Designing a minibinder against a HEPN domain-containing protein

The surface covered by the binder consisted of an exposed target strand, the long proline-rich loop after it, and a neighbouring patch at the end of a helix. The target was a HEPN domain-containing protein from Cytophagales, and the binder had 81 residues.

Target sequence: MTGNAKKSINRNSLPIAIEEAEELHNYAMQLDMKIQSILKKENHEVPIGKIITANILIGLSIEIYLKAFMLAGREKGIKFGHQLTDLYNDFPEFLKAAIEQEYASIKKDDSILLETGFLTSDSVPEPPETPPFNSVDFDSFKSSLEAISNTFVESRYFFEQVTTHKWAIIKYYFASASNIAKSLEKVLTDYRNGVFKGKVGI

Starting binder: MKKRYIDSIIIRGGSKIKKIKMKNGDVVFELEDGVDSIEVEIYPEVDGKKMTYIVEVKDYEELRKIRRKIYEEKVKPLLEE

In silico complex, binder last:
């Protein structure tokens, strides 16, 4: 009785993926609150380590949410890779439309945009003349997702930038990243609850 | 002499910026309707000596000029000690 039913239930990883993405997002938000609190204090230090960690946690939350959509729409598995925009681009148009509509409906929070540079070489001590900001349209889900994909990659290997570049840069767009995660969570919940019944899934 | 130089730029109220565009080697901050300037905090640090500058800028060109001025007047002398 229990053997075959347990095998079938245990192969369903969707609830675990949702829980993992949710916990990552919650912890990242707690870390962002601490970052914001630090930056409001007089004579604060810029909390570079916390910023790196928050970028990693929210990026991973978003990646898992994107893969959770694939689990919800497929029996056999998920797409490999860590390229957030590649994962999203393969979504059917009804899901993209729903996600982009949800993202557009979320009120922008008063947040920070941060650029910080880190020079460990004495050969060129000047800051770069061209800013390291990527082109970002914060009203666009896809543009924001690309920017967060970049901060996610940059943060995972920031120490490599310090060793291979004269000027290593880290960027922080957490409010947009959190709104991406919220949008994915909401639409994933709708998808699981049958809101898009009869449409072709992932 | 190998001195550590860190420079951080913080824009409070990132909700004031609609878009960041890179156009022909220039940066353009497209601001929300009714926003004429943004407040930027600049945190240069040389070997643990921290400095803080708070400025209002209308665009990136003003920010770049202010960063250059801070570098030449406050940072470069410390690097050259």
């Amino acid at each position: 009785m229990t053997g075959n039913a347990k095998k079938s239930i245990n192969r369903n990883s969707l609830p675990i993926a949702i829980e993992e993405a949710e916990e990552l997002h919650n912890y990242a938000m707690q870390l962002d609150m601490k970052i914001q609190s630090i930056l409001k204090k007089e004579n604060h230090e810029v909390p570079i380590g916390k910023i790196i960690t928050a970028n990693i946690l929210i990026g991973l939350s978003i990646e898992i949410y994107l893969k959770a959509f694939m689990l919800a729409g497929r029996e056999k598995g998920i797409k490999f890779g860590h390229q957030l925009t590649d994962l999203y681009n393969d979504f059917p148009e009804f899901l993209k439309a729903a996600i982009e509509q949800e993202y557009a409906s979320i009120k922008k929070d008063d947040s920070i945009l941060l650029e910080t540079g880190f020079l460990t070489s004495d050969s060129v001590p000047e800051p770069p003349e061209t800013p390291p900001f990527n082109s970002v349209d914060f009203d666009s889900f896809k543009s924001s997702l690309e920017a967060i994909s970049n901060t996610f990659v940059e943060s995972r290997y920031f120490f490599e930038q310090v060793t291979t570049h004269k000027w290593a840069i880290i960027k922080y767009y957490f409010a947009s990243a959190s709104n991406i995660a919220k949008s994915l969570e909401k639409v994933l919940t709708d998808y699981r609850n049958g809101v898009f019944k009869g449409k072709v899934g992932i | 002499m190998k001195k550590r130089y860190i420079d951080s730029i913080i824009i409070r109220g990132g909700s004031k910026i609609k878009k960041i565009k890179m156009k022909n080697g220039d940066v353009v901050f497209e601001l929300e309707d009714g926003v004429d300037s943004i407040e930027v905090e600049i945190y240069p640090e040389v070997d643990g000596k921290k400095m803080t500058y708070i400025v209002e800028v209308k665009d990136y060109e003003e920010l770049r000029k202010i960063r250059r001025k801070i570098y030449e007047e406050k940072v470069k002398p410390l690097l050259e000690e």

Nothing was measured in a laboratory: every structure and outcome here was computed. Each mutant was built on the best design so far, called the reference, and compared with it. Mutations were always in the binder, and target residues are marked as such.

The first mutant had isoleucine in place of Arg4 and phenylalanine in place of Ile9, both on the first strand. Its predicted affinity was essentially unaltered. Position 4 only grazed the target either way. Phe9 kept the backbone hydrogen bond to target Glu115 and reached target Phe133, without evident benefit.

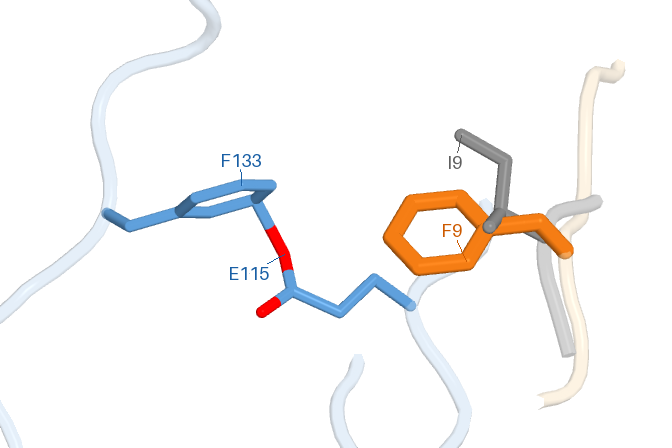
Phenylalanine in place of Ile9 near target Glu115 and Phe133, with the old side chain gray, the new one orange and target residues blue. These views use one predicted model apiece and draw its polar contacts as dashes; the text counts only contacts that most of the models share.

With leucine in place of Ile11, tryptophan in place of Tyr43 and methionine in place of Tyr71, the binder was predicted to bind worse. In the reference, Ile11 paired with target Leu113, Tyr43 on the fourth strand touched target His44, and helical Tyr71 lay against target Pro125 through Pro127. The mutant could not be placed reliably, so the responsible change remained unknown.

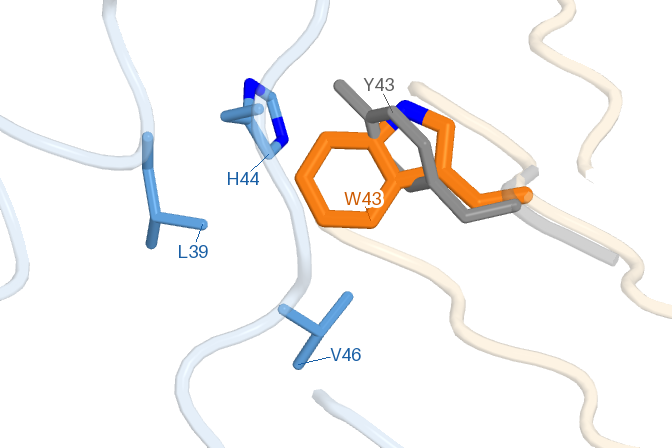
Tryptophan in place of Tyr43, with target Leu39, His44 and Val46.

For phenylalanine in place of Tyr5 and isoleucine in place of Asp7, the computed verdict was no real difference. These first-strand positions kept their backbone bonds to target Leu119 and Gly117, and both still touched target Trp167. Backbone pairing can survive very different side chains, which probably explained the tolerance.

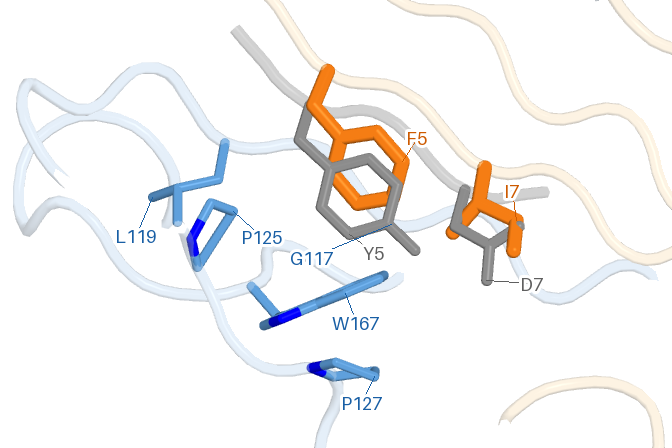
Phenylalanine in place of Tyr5 and isoleucine in place of Asp7, with target Gly117, Leu119 and Trp167.

The modelled interface with tyrosine in place of Lys2 and methionine in place of Lys18 was about as stable as before. Near the amino terminus, Tyr2 rested against target Asp122 as lysine had. On the second strand, position 18 lost its backbone bond to target Phe138. Salt bridges from Lys19 and Arg67 also went, perhaps offset by new packing against target Phe133 and Ser135.

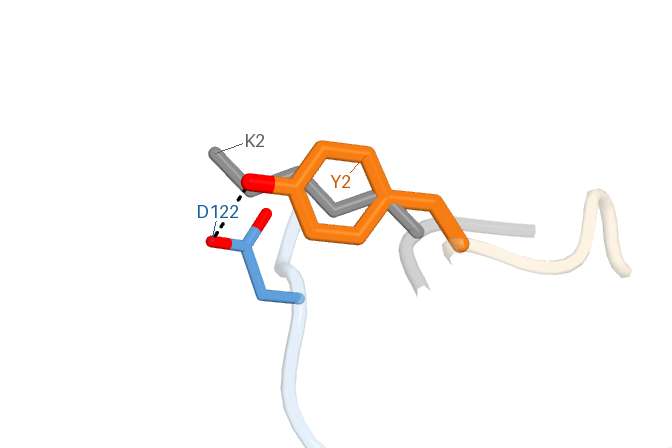
Tyrosine in place of Lys2 beside target Asp122.

Given asparagine in place of Met22 and phenylalanine in place of Tyr60, the binder was expected to grip more tightly, and became the reference. Asn22, on the second strand, kept the backbone bond to target Ser135 and added a hydrogen bond to the backbone of target Phe133. Helical Phe60 shifted from target Pro131 to Pro132. A short amide suits exposed loop backbone, although neither mutation was tested alone.

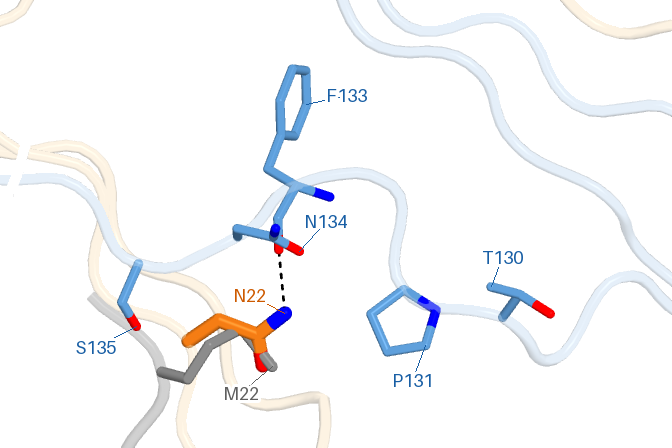
Asparagine in place of Met22, with target Phe133, Asn134 and Ser135.

Introducing proline in place of Lys2 and tyrosine in place of Lys19 gave looser predicted binding. Each lysine had formed a salt bridge in this reference, to target Asp122 and Asp137 respectively, and neutral replacements could not. Tyr19 spread over target Val136 through Phe138, but its second-strand neighbours lost contacts. Since the earlier Tyr2 mutant had tolerated losing the Asp137 bridge, charge was probably only part of the explanation.

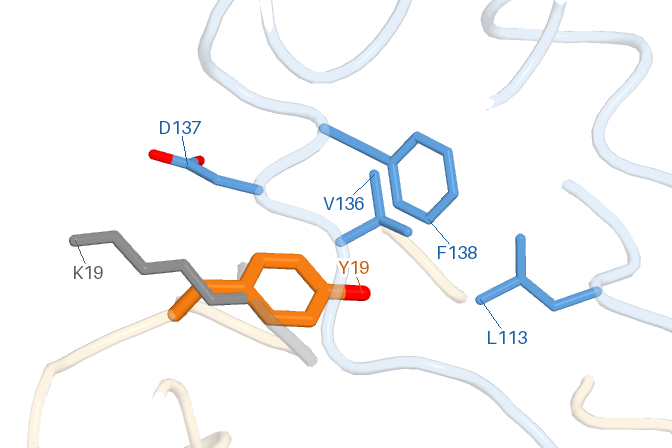
Tyrosine in place of Lys19, with target Val136, Asp137 and Phe138.

Predicted affinity was compromised by arginine in place of Lys18 together with tyrosine in place of Lys76. Arg18 lost the backbone bond to target Phe138, while Tyr76, on the helix, gained contact with target Val124. Binder Glu32 also lost its salt bridge to target Lys108. Met18 had shed the same backbone bond without apparent cost, so that loss alone was an insufficient explanation.

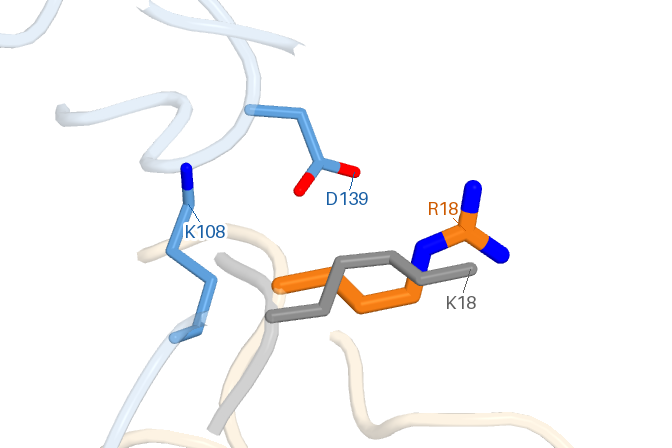
Arginine in place of Lys18, with target Lys108 and Asp139.

With leucine in place of Tyr5 and serine in place of Ile10, the binder was modelled as binding about equally well. Leu5 kept its backbone pairing but left target Trp167. Ser10 retained target Leu114 while giving up target Leu39 and Ile112. These hydrophobic contacts of the first strand seemed dispensable.

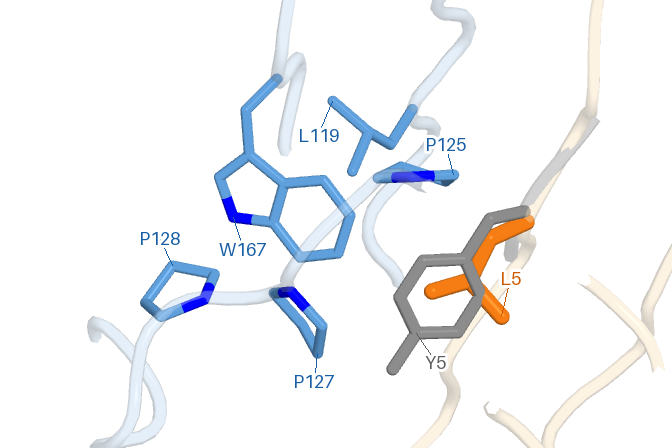
Leucine in place of Tyr5, with target Leu119, Pro125 and Trp167.

For leucine in place of Arg12, aspartate in place of Glu45 and asparagine in place of Asp59, the prediction was better binding, and all three were carried forward. In the loop after the first strand, Arg12 had hydrogen-bonded to the backbone of target Leu39; Leu12 instead nestled against target Ile112, a natural hydrophobic partner. Binder Lys3 gained a backbone bond to target Ser121, extending the strand pairing. Positions 45 and 59 had no lasting target contacts, though indirect effects remained possible.

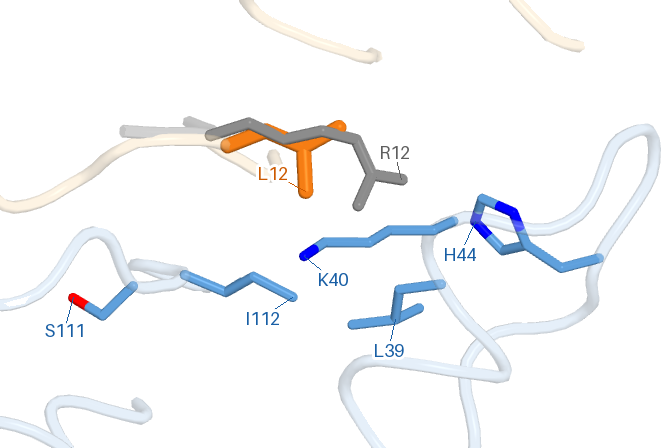
Leucine in place of Arg12, with target Leu39 and Ile112.

The interface with arginine in place of Gly13 and arginine in place of Glu41 was computed to be far less stable. Loop residue Arg13 kept the backbone bond to target Ser111 and touched target Asp110. On the fourth strand, where glutamate had barely reached the target, Arg41 bonded to the backbone of target Lys40. However, Lys3 lost its new pairing, and Ile17 left target Leu113 and Phe138. The loop may have needed glycine's flexibility, though Arg41 could also have been responsible.

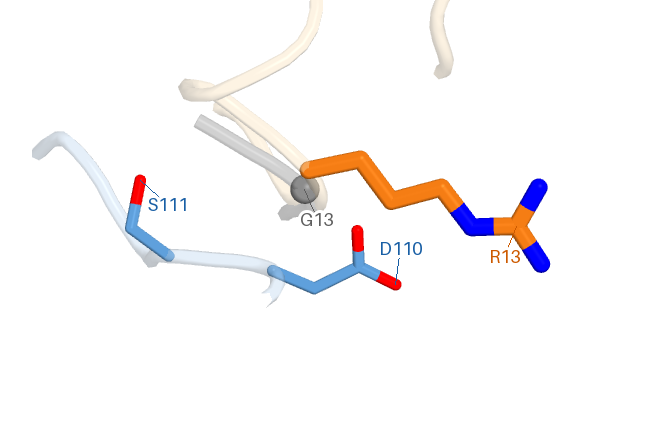
Arginine in place of Gly13, with target Asp110 and Ser111.

Carrying leucine in place of Phe29 and tyrosine in place of Leu79, the binder was expected to hold about as tightly as the reference. Position 29, on the third strand, lost target Phe133. At the helix end, Tyr79 extended its contact from target Val124 to Ser123 and Pro125. The changes may have cancelled, or both mattered little.

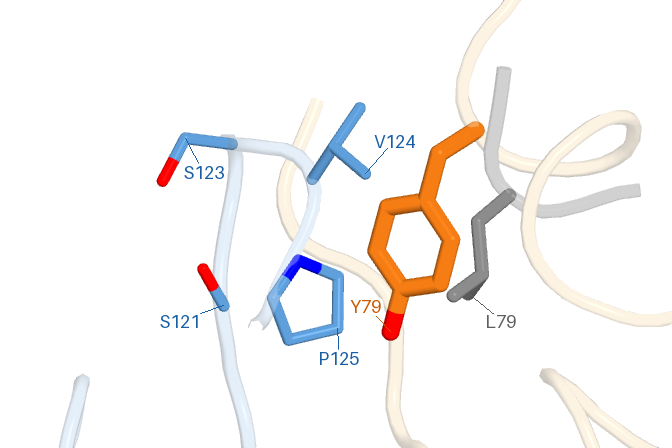
Tyrosine in place of Leu79, with target Ser123, Val124 and Pro125.

Introducing glycine in place of Ile17 and valine in place of Ile38 led to far looser predicted binding, and no trustworthy placement emerged. Loop residue Ile17 had bridged target Leu113 and Phe138, whereas Ile38, on the fourth strand, had no lasting target contact. Removing that hydrophobic bridge was the likelier cause, but an effect on the binder's fold could not be excluded.

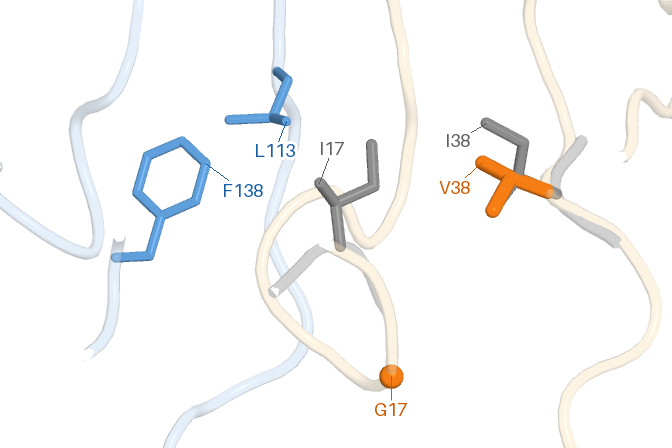
Glycine in place of Ile17 and valine in place of Ile38, overlaid on the reference pose with target Leu113 and Phe138.

Predicted affinity improved with histidine in place of Arg4 and lysine in place of Pro77, making this the reference. Where arginine had only brushed target Thr120, His4 lay against it and formed a hydrogen bond. Helix position 77 stayed clear of the target, but removing proline may have steadied the helix. Binder Glu41 also gained a hydrogen bond to target His44.

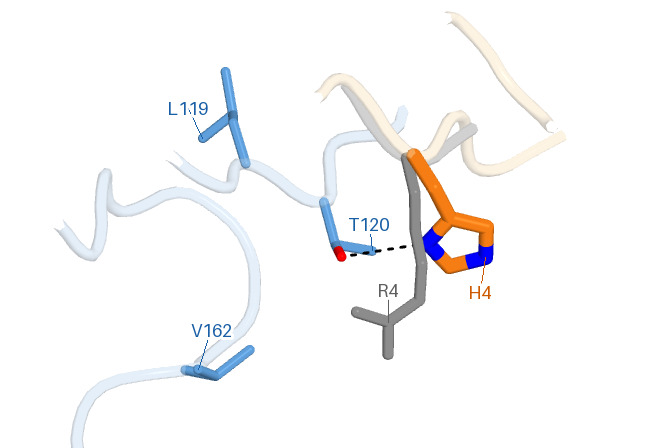
Histidine in place of Arg4, with target Leu119 and Thr120.

With glutamine in place of His4 and asparagine in place of Pro44, the binder was predicted to bind better, and both were kept. Gln4 exchanged the bond to target Thr120 for contact with target Phe118, so that bond appeared unnecessary. Position 44, on the fourth strand, made no lasting target contact, though nearby Lys50 now touched target His44. The contacts did not clearly explain the gain.

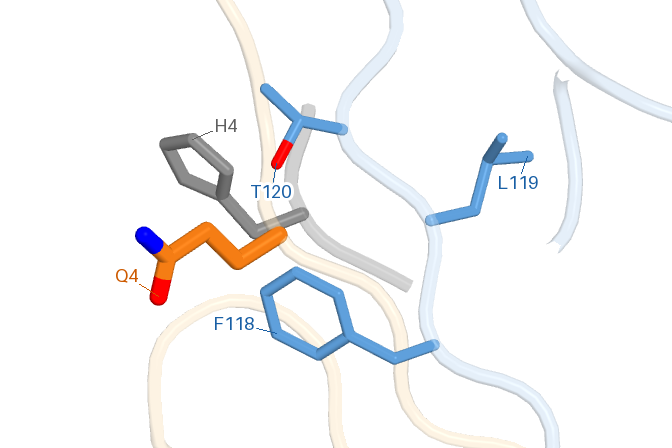
Glutamine in place of His4, with target Phe118 and Thr120.

For isoleucine in place of Gln4, glutamine in place of Gly25 and methionine in place of Phe29, the computed call was little difference. Ile4 still touched target Phe118. Loop residue Gln25 lost glycine's backbone bond to target Thr130, and Met29 left target Phe133, which binder Phe60 now reached, perhaps compensating.

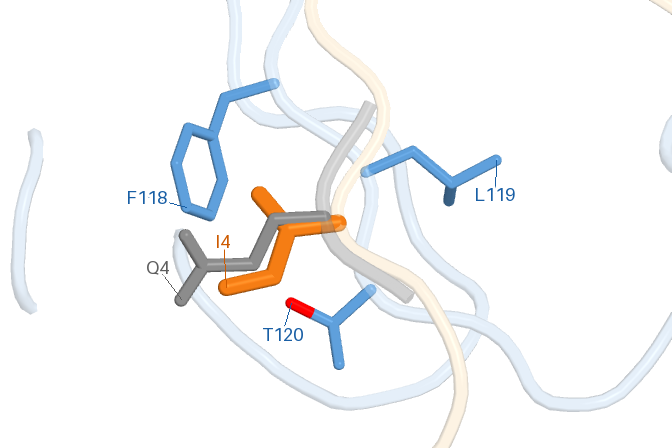
Isoleucine in place of Gln4, with target Phe118, Leu119 and Thr120.

The best design was therefore the reference carrying Gln4, Leu12, Asn22, Asn44, Asp45, Asn59, Phe60 and Lys77. It was predicted to bind far better than the start, with a confidently modelled interface.

Final binder: MKKQYIDSIIILGGSKIKKIKNKNGDVVFELEDGVDSIEVEIYNDVDGKKMTYIVEVKNFEELRKIRRKIYEEKVKKLLEE

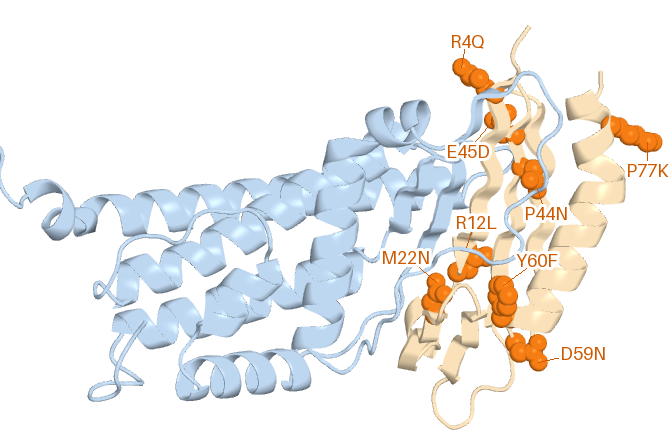
The final complex, with the target pale blue, the binder pale orange and side chains differing from the start as orange spheres.

Overall, the predictions favored backbone pairing on two fronts: binder positions 3 to 11 along target Ser121 to Leu113, and positions 18 to 22 along target Phe138 to Ser135. Side chains on the first strand were often interchangeable. The favored design placed hydrophobic Ile17 and Ile20 against target Phe138, an amide at 22 beside the backbone of target Phe133, and Lys19 opposite target Asp137. Its helix offered aromatic rings at 60 and 71 to the target's prolines, and Arg68 to target Glu126 and Glu129. Leucine at 12, glutamine at 4 and replacing the prolines at 44 and 77 all accompanied predicted gains.

The predictions argued most strongly against the pairs that stripped the side chain from Ile17 or put arginines at 13 and 41. They also disfavored the combinations that altered Ile11, Tyr43 and Tyr71, introduced Pro2 with Tyr19, or introduced Arg18 with Tyr76. Because mutations always came together, each preference for a single residue remained an inference.